The binder covered a surface of the protein ElaA where strands and a glycine-rich loop met neighbouring helices, presenting exposed backbone, aromatic rings and charged side chains. The designs were versions of a 91-residue minibinder. Every structure and every effect on binding described here was computed, and none was measured.

Target sequence: MSLDWTCKHHADLTLKELYALLQLRTEVFVVEQKCPYQEVDGLDLVGDTHHLMAWRDGQLLAYLRLLDPVRHEGQVVIGRVVSSSAARGQGLGHQLMERALQAAERLWLDTPVYLSAQAHLQAYYGRYGFVAVTEVYLEDDIPHIGMRRA

Starting binder sequence: SSFIDGIDLDEEDIKAMTPEDIIYYLAYNMTEEERREYLEKYLEANPDEETPEELKSLLEEYLGQGPESVFANLEDAIEHLLELVEEIANQ

Folding the sequences together gives this model.
Amino acid sequence: MSLDWTCKHHADLTLKELYALLQLRTEVFVVEQKCPYQEVDGLDLVGDTHHLMAWRDGQLLAYLRLLDPVRHEGQVVIGRVVSSSAARGQGLGHQLMERALQAAERLWLDTPVYLSAQAHLQAYYGRYGFVAVTEVYLEDDIPHIGMRRA
Amino acid sequence: SSFIDGIDLDEEDIKAMTPEDIIYYLAYNMTEEERREYLEKYLEANPDEETPEELKSLLEEYLGQGPESVFANLEDAIEHLLELVEEIANQ
Repeated sequence: MSLDWTCKHHADLTLKELYALLQLRTEVFVVEQKCPYQEVDGLDLVGDTHHLMAWRDGQLLAYLRLLDPVRHEGQVVIGRVVSSSAARGQGLGHQLMERALQAAERLWLDTPVYLSAQAHLQAYYGRYGFVAVTEVYLEDDIPHIGMRRA
Repeated sequence: SSFIDGIDLDEEDIKAMTPEDIIYYLAYNMTEEERREYLEKYLEANPDEETPEELKSLLEEYLGQGPESVFANLEDAIEHLLELVEEIANQ
């Protein structure tokens, strides 16, 4: 069965969609990765934040968040890039990134895109034109690097 | 901004990574069960009992000069990789 892709402004989310994306994010980022932090960070329902979701049979399989450039120094910020453990190994990450870049261009024409990548994933994001623009830094004890795509 | 990527890499992505990046990927982006499953699937795909050249390169670069059995026996190499990954993940 094919994936059902949606990209919604936060104001257009149903309660079930919001619950599902927060559940997936916290399951992976807090529980699986054993990293206690405030994952629900206050940015999900403000400004023009958008949520990109991939669904199959009512199950959320992949997700990321797009933060609007008005609130983020003139850059679209991609974050919370995640796939469900049930969907891993199926290449959904590439579809997710392609859809995210298409959405960013549609929503905010000619605007650079930024993300804070785990430093060991630079080659992955490099395939999409992201280049390192900061030094390596620790975020919750995991090495990260700021990357931008013009 | 997110400091943890939960993204799933395919085989070509992994081939493009350095051995050190692969170790961190296993440590930070997989559960304990996923790490073993990943390495065991690799063994099933490479049943000759010798450590594949790509995995030998990983072990040599990260672990240095290991025991001969580690580099000649994929099963022992997998157990050493799992121990190292667990150590990194629990730092």

At the outset, the binder's N-terminal loop ran past target Val81 and Ser83 to the loop containing Arg88. Its first helix met target His94, Tyr124 and Arg127, and its second lay against His120. Each candidate was made from, and compared with, the current lead, initially this starting design.

## Candidate 1: positions 6, 24 and 62

The swaps p.Gly6Leu/p.Tyr24Met/p.Tyr62Arg were predicted to improve binding, and this candidate became the current lead. In the binder's loop, Gly6 had hydrogen-bonded to target Ser83. Leu6 instead made a backbone hydrogen bond with Val81 and rested against Arg88, offering nonpolar surface that glycine lacked. Met24 kept the tyrosine's contact with target His120, while position 62, in the fourth helix, stayed clear of the target. No one swap could be given the credit.

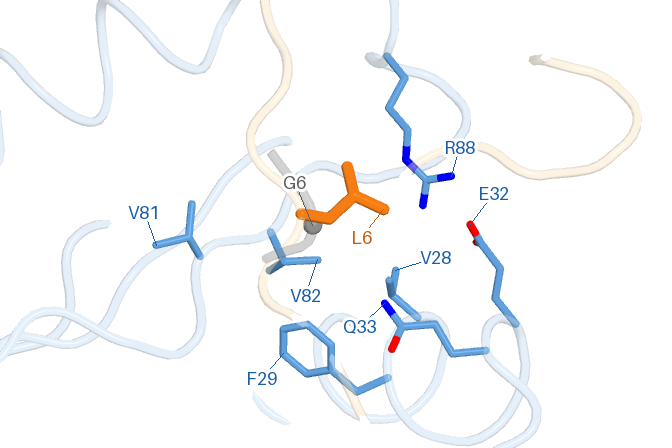
The p.Gly6Leu swap near target Val81 and Arg88, with the old side chain in gray, the new one in orange and target residues in blue. Each close-up shows one of several predicted models, with close polar atoms joined by dashes; some don't hold up in repeat predictions, and the text doesn't count them.

## Candidate 2: position 3

With p.Phe3Leu, the design ranked lower. The loop's Phe3 had lain against target Phe29, Tyr37 and Arg80, whereas leucine only grazed Arg80 and His144. Binder Ile4 also lost a backbone hydrogen bond to target Gln33. Leucine probably gave up the ring's broad contact without offering another interaction in exchange, and it was not kept.

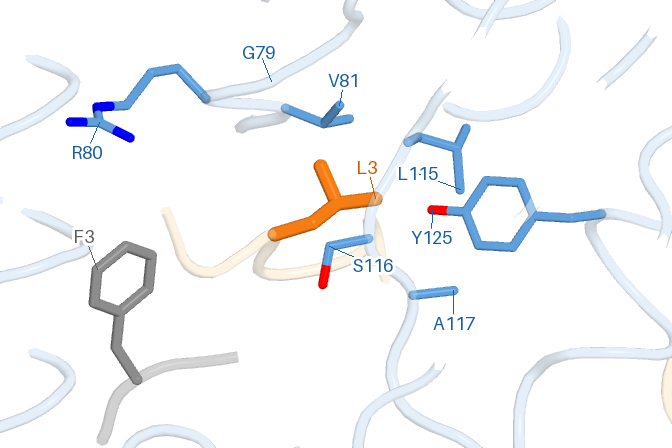
The p.Phe3Leu swap near target Gly79, Arg80 and Val81, with the old binder superposed on the new pose.

## Candidate 3: position 21

The swap p.Asp21Phe was predicted to impair binding severely and was discarded. Asp21, in the second helix, had sat against target His120. With phenylalanine there, the binder could not be placed reliably, so no new contacts could be read. A bulky, nonpolar ring may have fitted poorly where a short, charged side chain had been.

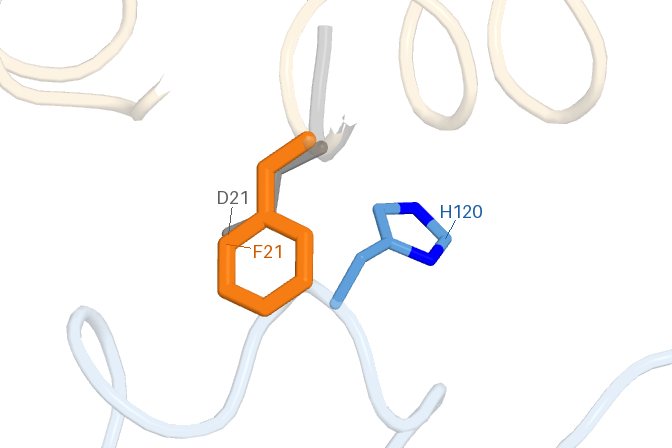
The p.Asp21Phe swap beside target His120.

## Candidate 4: position 28

The candidate carrying p.Tyr28Gly was predicted to bind worse, so the tyrosine stayed. From the second helix, Tyr28 had reached target His120, Ile142 and Pro143, while glycine made no lasting contact. Removing the ring presumably left this patch uncovered, and glycine's flexibility may also have loosened the helix.

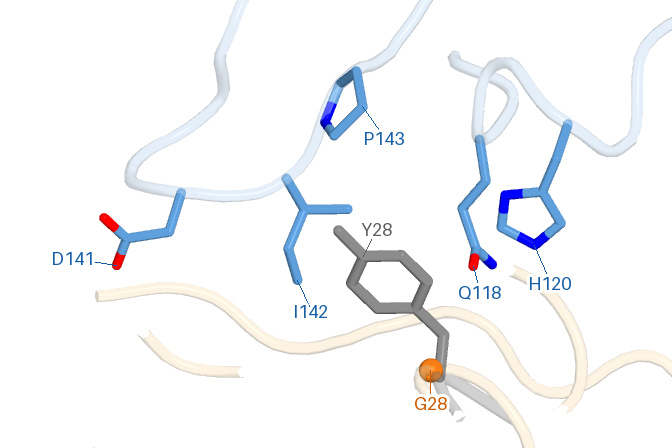
The p.Tyr28Gly swap near target His120, Ile142 and Pro143.

## Candidate 5: position 52

After p.Pro52Gln, the design ranked higher and took over as the current lead. Neither residue at this fourth-helix position had steady contact with the target. Elsewhere, binder Phe3 gained contact with target Glu39, and binder Asp13 with His94. Replacing proline can ease strain in a helix, but any benefit was indirect, and the contacts did not establish its cause.

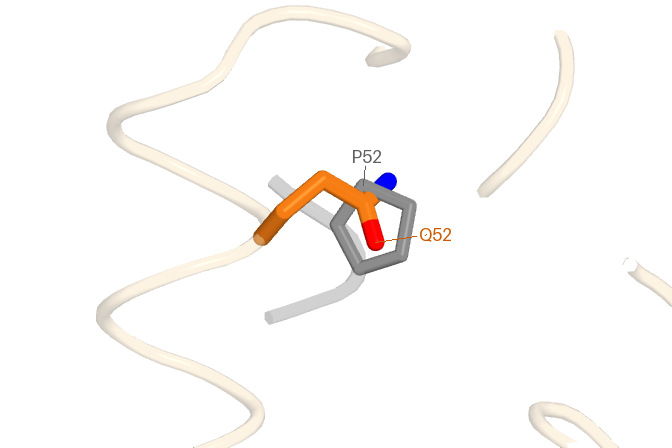
The p.Pro52Gln swap, with the old binder superposed on the new pose and no target residue near enough to draw.

## Candidate 6: position 57

The swap p.Ser57Asn left the ranking essentially unchanged and was not carried forward. Both small polar residues sat in the fourth helix without engaging the target, consistent with a neutral result.

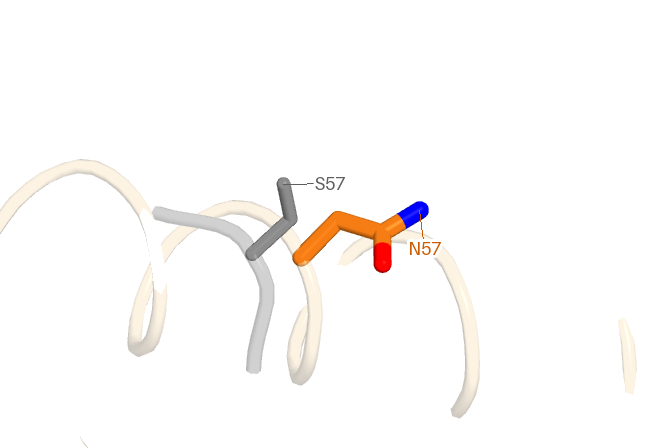
The p.Ser57Asn swap, with no target residue near enough to draw.

## Candidate 7: position 28

With p.Tyr28Phe, the design was predicted to bind about as well as the current lead, which was retained. Tyrosine had touched target His120 and Ile142. Phenylalanine kept only the Ile142 contact, while binder Ile4 gained one with target Gln118. Set beside the glycine result, this suggested that the ring mattered more than its hydroxyl.

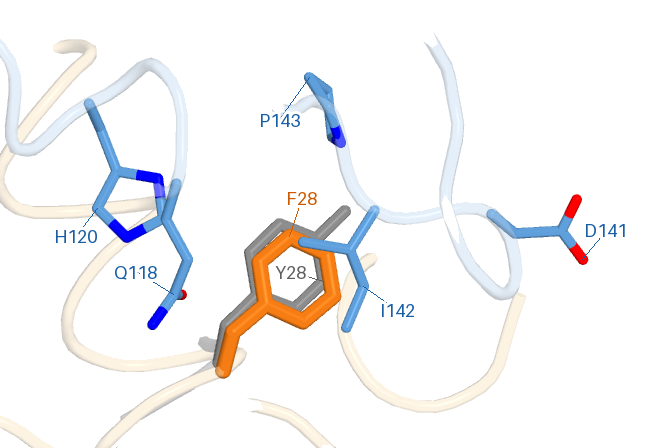
The p.Tyr28Phe swap near target His120 and Ile142.

## Candidate 8: positions 6, 24 and 52

The reversions p.Leu6Gly/p.Met24Tyr/p.Gln52Pro ranked far lower and were dropped. Gly6 preserved the backbone bond to target Val81, Tyr24 still met His120, and position 52 remained out of contact. However, binder Ser2 lost its hydrogen bond to target Glu139, and Phe3 lost target Phe29 and Glu39, although binder Glu34 gained a salt bridge with Arg88. Since Arg62 remained, that swap alone evidently could not sustain the earlier gains.

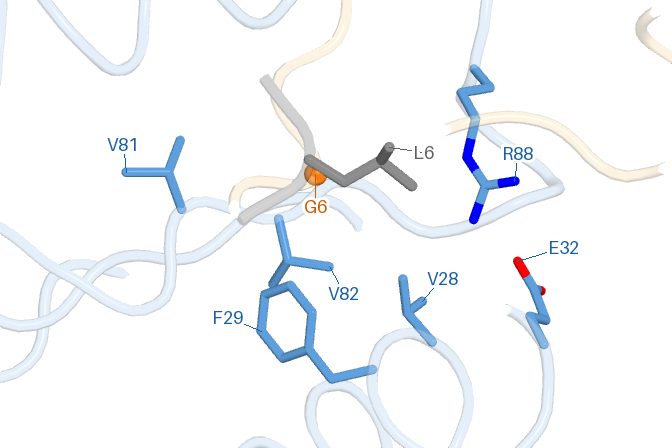
The p.Leu6Gly swap near target Phe29, Val81 and Arg88.

## Candidate 9: positions 8, 29 and 91

For p.Asp8Thr/p.Asn29Asp/p.Gln91Tyr, predicted binding was far worse, and the current lead stood. Binder Asp8 had hydrogen-bonded to the target backbone from Gly89 through Gly93. Binder Asn29 had bonded to target Gln118 and His120, and the terminal Gln91 had merely brushed Asp141. The candidate had no dependable placement on the target. A carboxylate suits a loop lined with backbone NH groups, so losing Asp8 was a plausible cause, though the swaps were not separated.

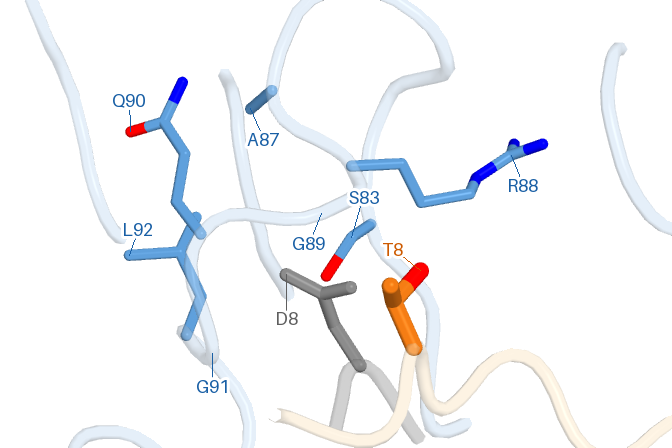
The p.Asp8Thr swap beside target Arg88 through Leu92, with the variant superposed on the earlier design's pose.

## Candidate 10: position 1

The swap p.Ser1Arg made no appreciable difference to predicted binding and was not adopted. The terminal serine had skimmed target Cys35, Tyr37 and Asp140. Arginine lay against Asp140 without forming a salt bridge, and binder Ser2 lost its bond to target Glu139, so gain and loss may have cancelled.

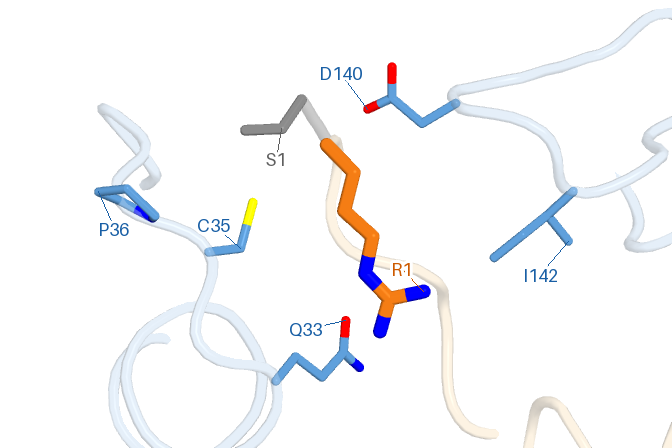
The p.Ser1Arg swap near target Cys35 and Asp140.

## Candidate 11: positions 22, 24 and 79

Together, p.Ile22Leu/p.Met24Tyr/p.Glu79Lys ranked lower and were set aside. Position 22, in the second helix, and position 79, in the fifth, were out of contact before and after, while Tyr24 met target His120 as methionine had. Binder Tyr25 lost target Leu121 and Phe3 lost Glu39, but contacts appeared with target Gln118, Arg88 and Gly89. This mixed picture did not explain the decline, although tyrosine at 24 had again accompanied one.

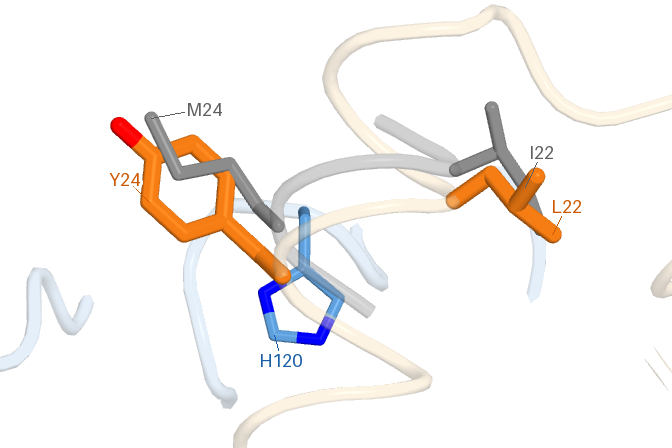
The p.Met24Tyr and p.Ile22Leu swaps, with target His120.

## Candidate 12: positions 2, 13 and 29

The combination p.Ser2Asp/p.Asp13Asn/p.Asn29Asp was predicted to impair binding greatly, and none of it was kept. Ser2 had hydrogen-bonded to target Glu139, whereas Asp2 lay against Tyr37, perhaps repelled by the glutamate. In the first helix, Asn13 lost Asp13's hold on target His94 and reduced the salt bridge with Arg127 to a hydrogen bond. Asp29, lacking asparagine's amide donor, kept the bond to target His120 but lost Gln118. Any of these changes could have contributed.

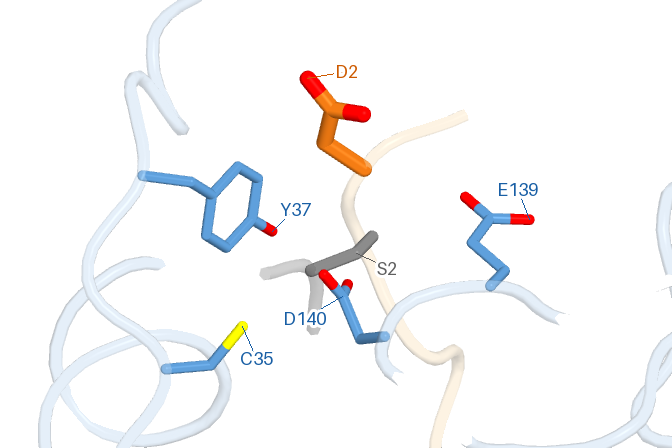
The p.Ser2Asp swap near target Tyr37, Glu139 and Asp140.

## Candidate 13: positions 3, 5 and 15

With p.Phe3Glu/p.Asp5Ser/p.Lys15Leu, the design was predicted to bind better and became the current lead. Phe3 had contacted target Phe29, Tyr37, Glu39 and Arg80. Glu3 instead formed salt bridges with Arg65 and Arg80 and lay along Val77 and Gly79, despite the like charge of nearby Asp41. Ser5 kept aspartate's hydrogen bonds to the target backbone at Arg80 and Val81 but lost the bond to Gln118. Position 15, in the first helix, made no steady contact either way.

Binder Ile4 also traded target Gln33 and Ile142 for Phe29 and Arg80, pairing with the latter's backbone. Charge complementarity at position 3 was an attractive explanation, but that swap was not tested alone.

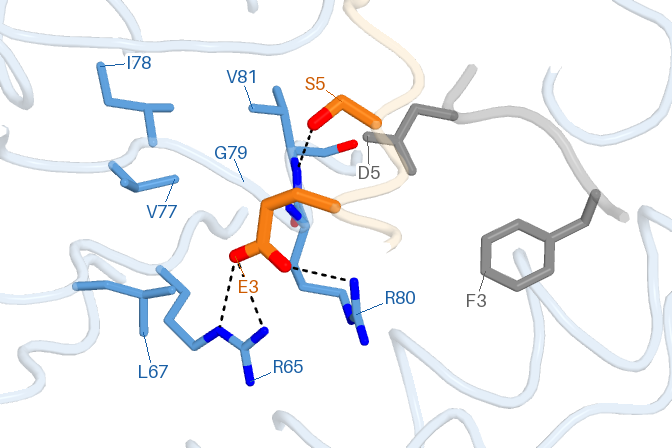
The p.Phe3Glu and p.Asp5Ser swaps near target Arg65, Arg80 and Val81, with the old binder superposed on the new pose.

## Candidate 14: positions 2, 6 and 28

A lower ranking followed p.Ser2Gln/p.Leu6Ser/p.Tyr28Trp, leaving the current lead in place. Gln2 touched target Glu139 but no longer hydrogen-bonded to it. Ser6 held the backbone bond to Val81 while losing leucine's contacts with target Phe29 and Gln33. Trp28 covered the same patch as tyrosine and added a backbone bond to Gln33. Amid gains elsewhere, binder Asp13 and Asp21 lost contacts. Reduced nonpolar contact at position 6 was one possible cause.

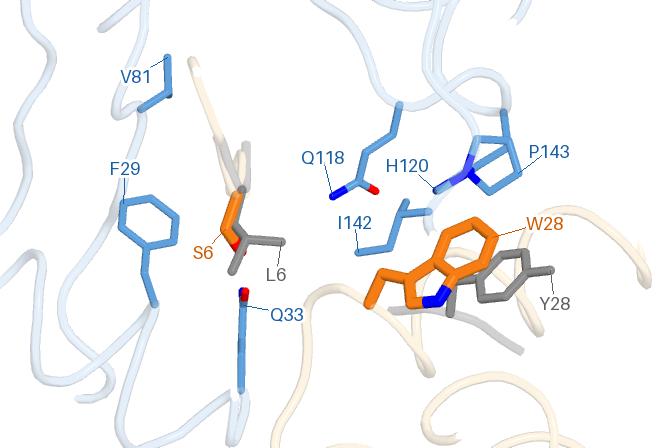
The p.Leu6Ser and p.Tyr28Trp swaps near target Phe29, Gln33, His120 and Ile142.

## Candidate 15: positions 9, 21 and 25

The candidate with p.Leu9Phe/p.Asp21Asn/p.Tyr25Leu ranked much lower and went no further. In the loop, Phe9 met target Leu121 in place of leucine's partner, Tyr124. Asn21 still touched target His120, as did Leu25, which lacked tyrosine's contact with Leu121. The binder's N-terminal contacts also shifted, with Ser2 losing target Glu139 and Ile4 losing Phe29. The larger residue at 9 may have disturbed the loop, though the second-helix swaps could equally have mattered.

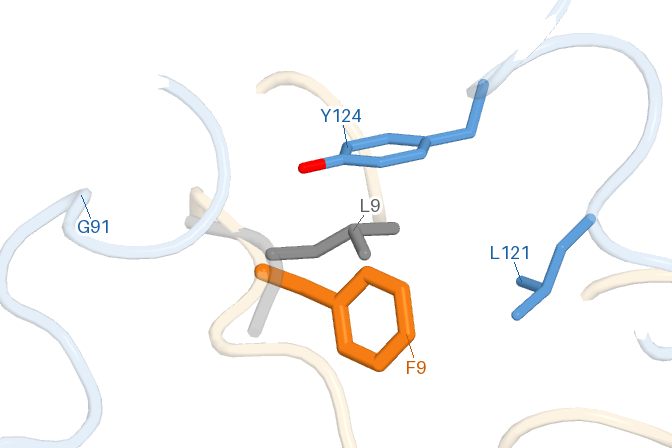
The p.Leu9Phe swap near target Leu121 and Tyr124.

## Candidate 16: positions 3, 6 and 24

Predicted binding was far worse with p.Glu3Lys/p.Leu6Phe/p.Met24Leu, which were not retained. Lys3 gave up the salt bridges with target Arg65 and Arg80 and lay by Cys35, Asp140 and Ile142. Phe6 kept the Val81 backbone bond but exchanged target Phe29 and Gln33 for Arg88, while Leu24 still met His120. Binder Ile4 and Ser5 lost their bonds to the Arg80 backbone. Repulsion between lysine and the arginines may have displaced the loop, although its share was not isolated.

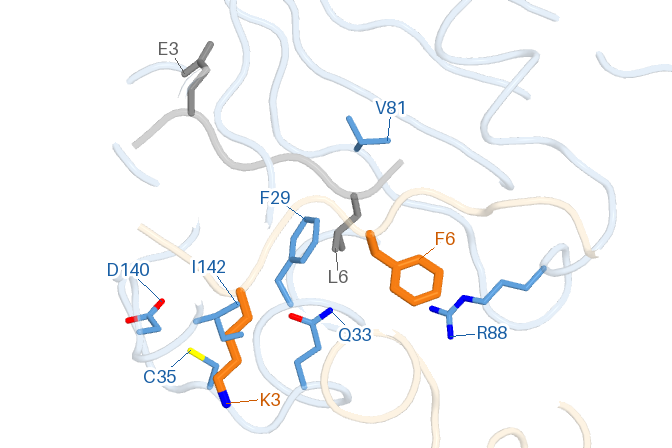
The p.Glu3Lys and p.Leu6Phe swaps near target Phe29, Cys35, Arg88 and Asp140, with the old binder superposed on the new pose.

## Candidate 17: position 9

The swap p.Leu9Ile ranked about level with the current lead and was not taken up. Isoleucine kept leucine's contact with target Tyr124 and added Leu121, while binder Asp13 lost its contacts with target His94 and Tyr124. The site appeared to accept either aliphatic side chain.

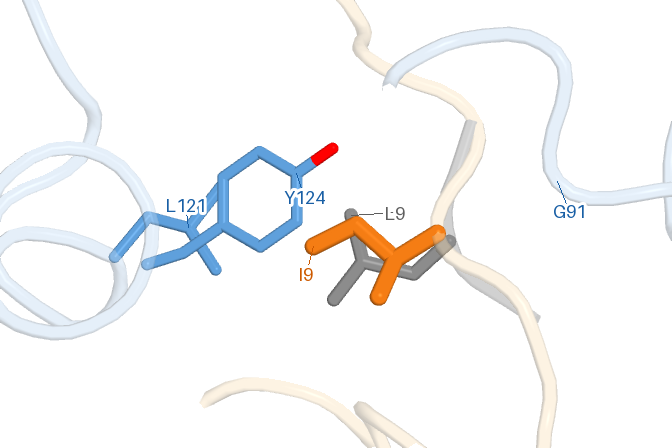
The p.Leu9Ile swap near target Leu121 and Tyr124.

## The final design and the target's preferences

Candidate 13 was the best design overall. It carried p.Phe3Glu/p.Asp5Ser/p.Gly6Leu/p.Lys15Leu/p.Tyr24Met/p.Pro52Gln/p.Tyr62Arg and ranked far higher than the start, with a confidently predicted interface.

Final binder sequence: SSEISLIDLDEEDILAMTPEDIIMYLAYNMTEEERREYLEKYLEANPDEETQEELKSLLEERLGQGPESVFANLEDAIEHLLELVEEIANQ

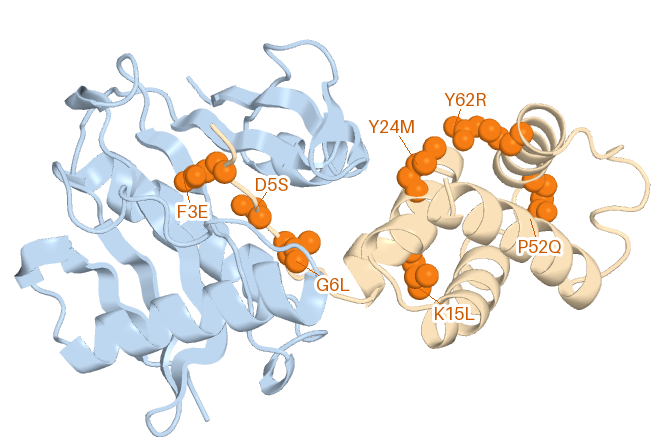
The whole final complex, with the target in pale blue, the binder in pale orange and side chains that differ from the start as orange spheres.

The predictions favored a binder whose N-terminal loop followed the target backbone at Arg80 and Val81. In the best arrangement, Ser2 bonded to target Glu139, an acid at position 3 faced Arg65 and Arg80, and the small, polar Ser5 bonded to the backbone. Aliphatic residues at 4 and 6 covered target Phe29, while those at 7 and 9 met Tyr124. Binder Asp8 engaged the glycine-rich loop, and Asp13 paired with target Arg127.

Around target His120, the predictions favored a second helix bearing Asp21, Met24, Tyr25, the amide of Asn29, and tyrosine or phenylalanine at 28 to cover target Ile142. Away from the interface, glutamine was preferred to proline at 52.

The clearest things to avoid, each tested alone, were leucine at 3, phenylalanine at 21 and glycine at 28. The predictions also counted against lysine at 3, replacing Leu6, Asp8 or Asp13, and aspartate at 2 or 29, but less certainly, because those swaps came only in combination.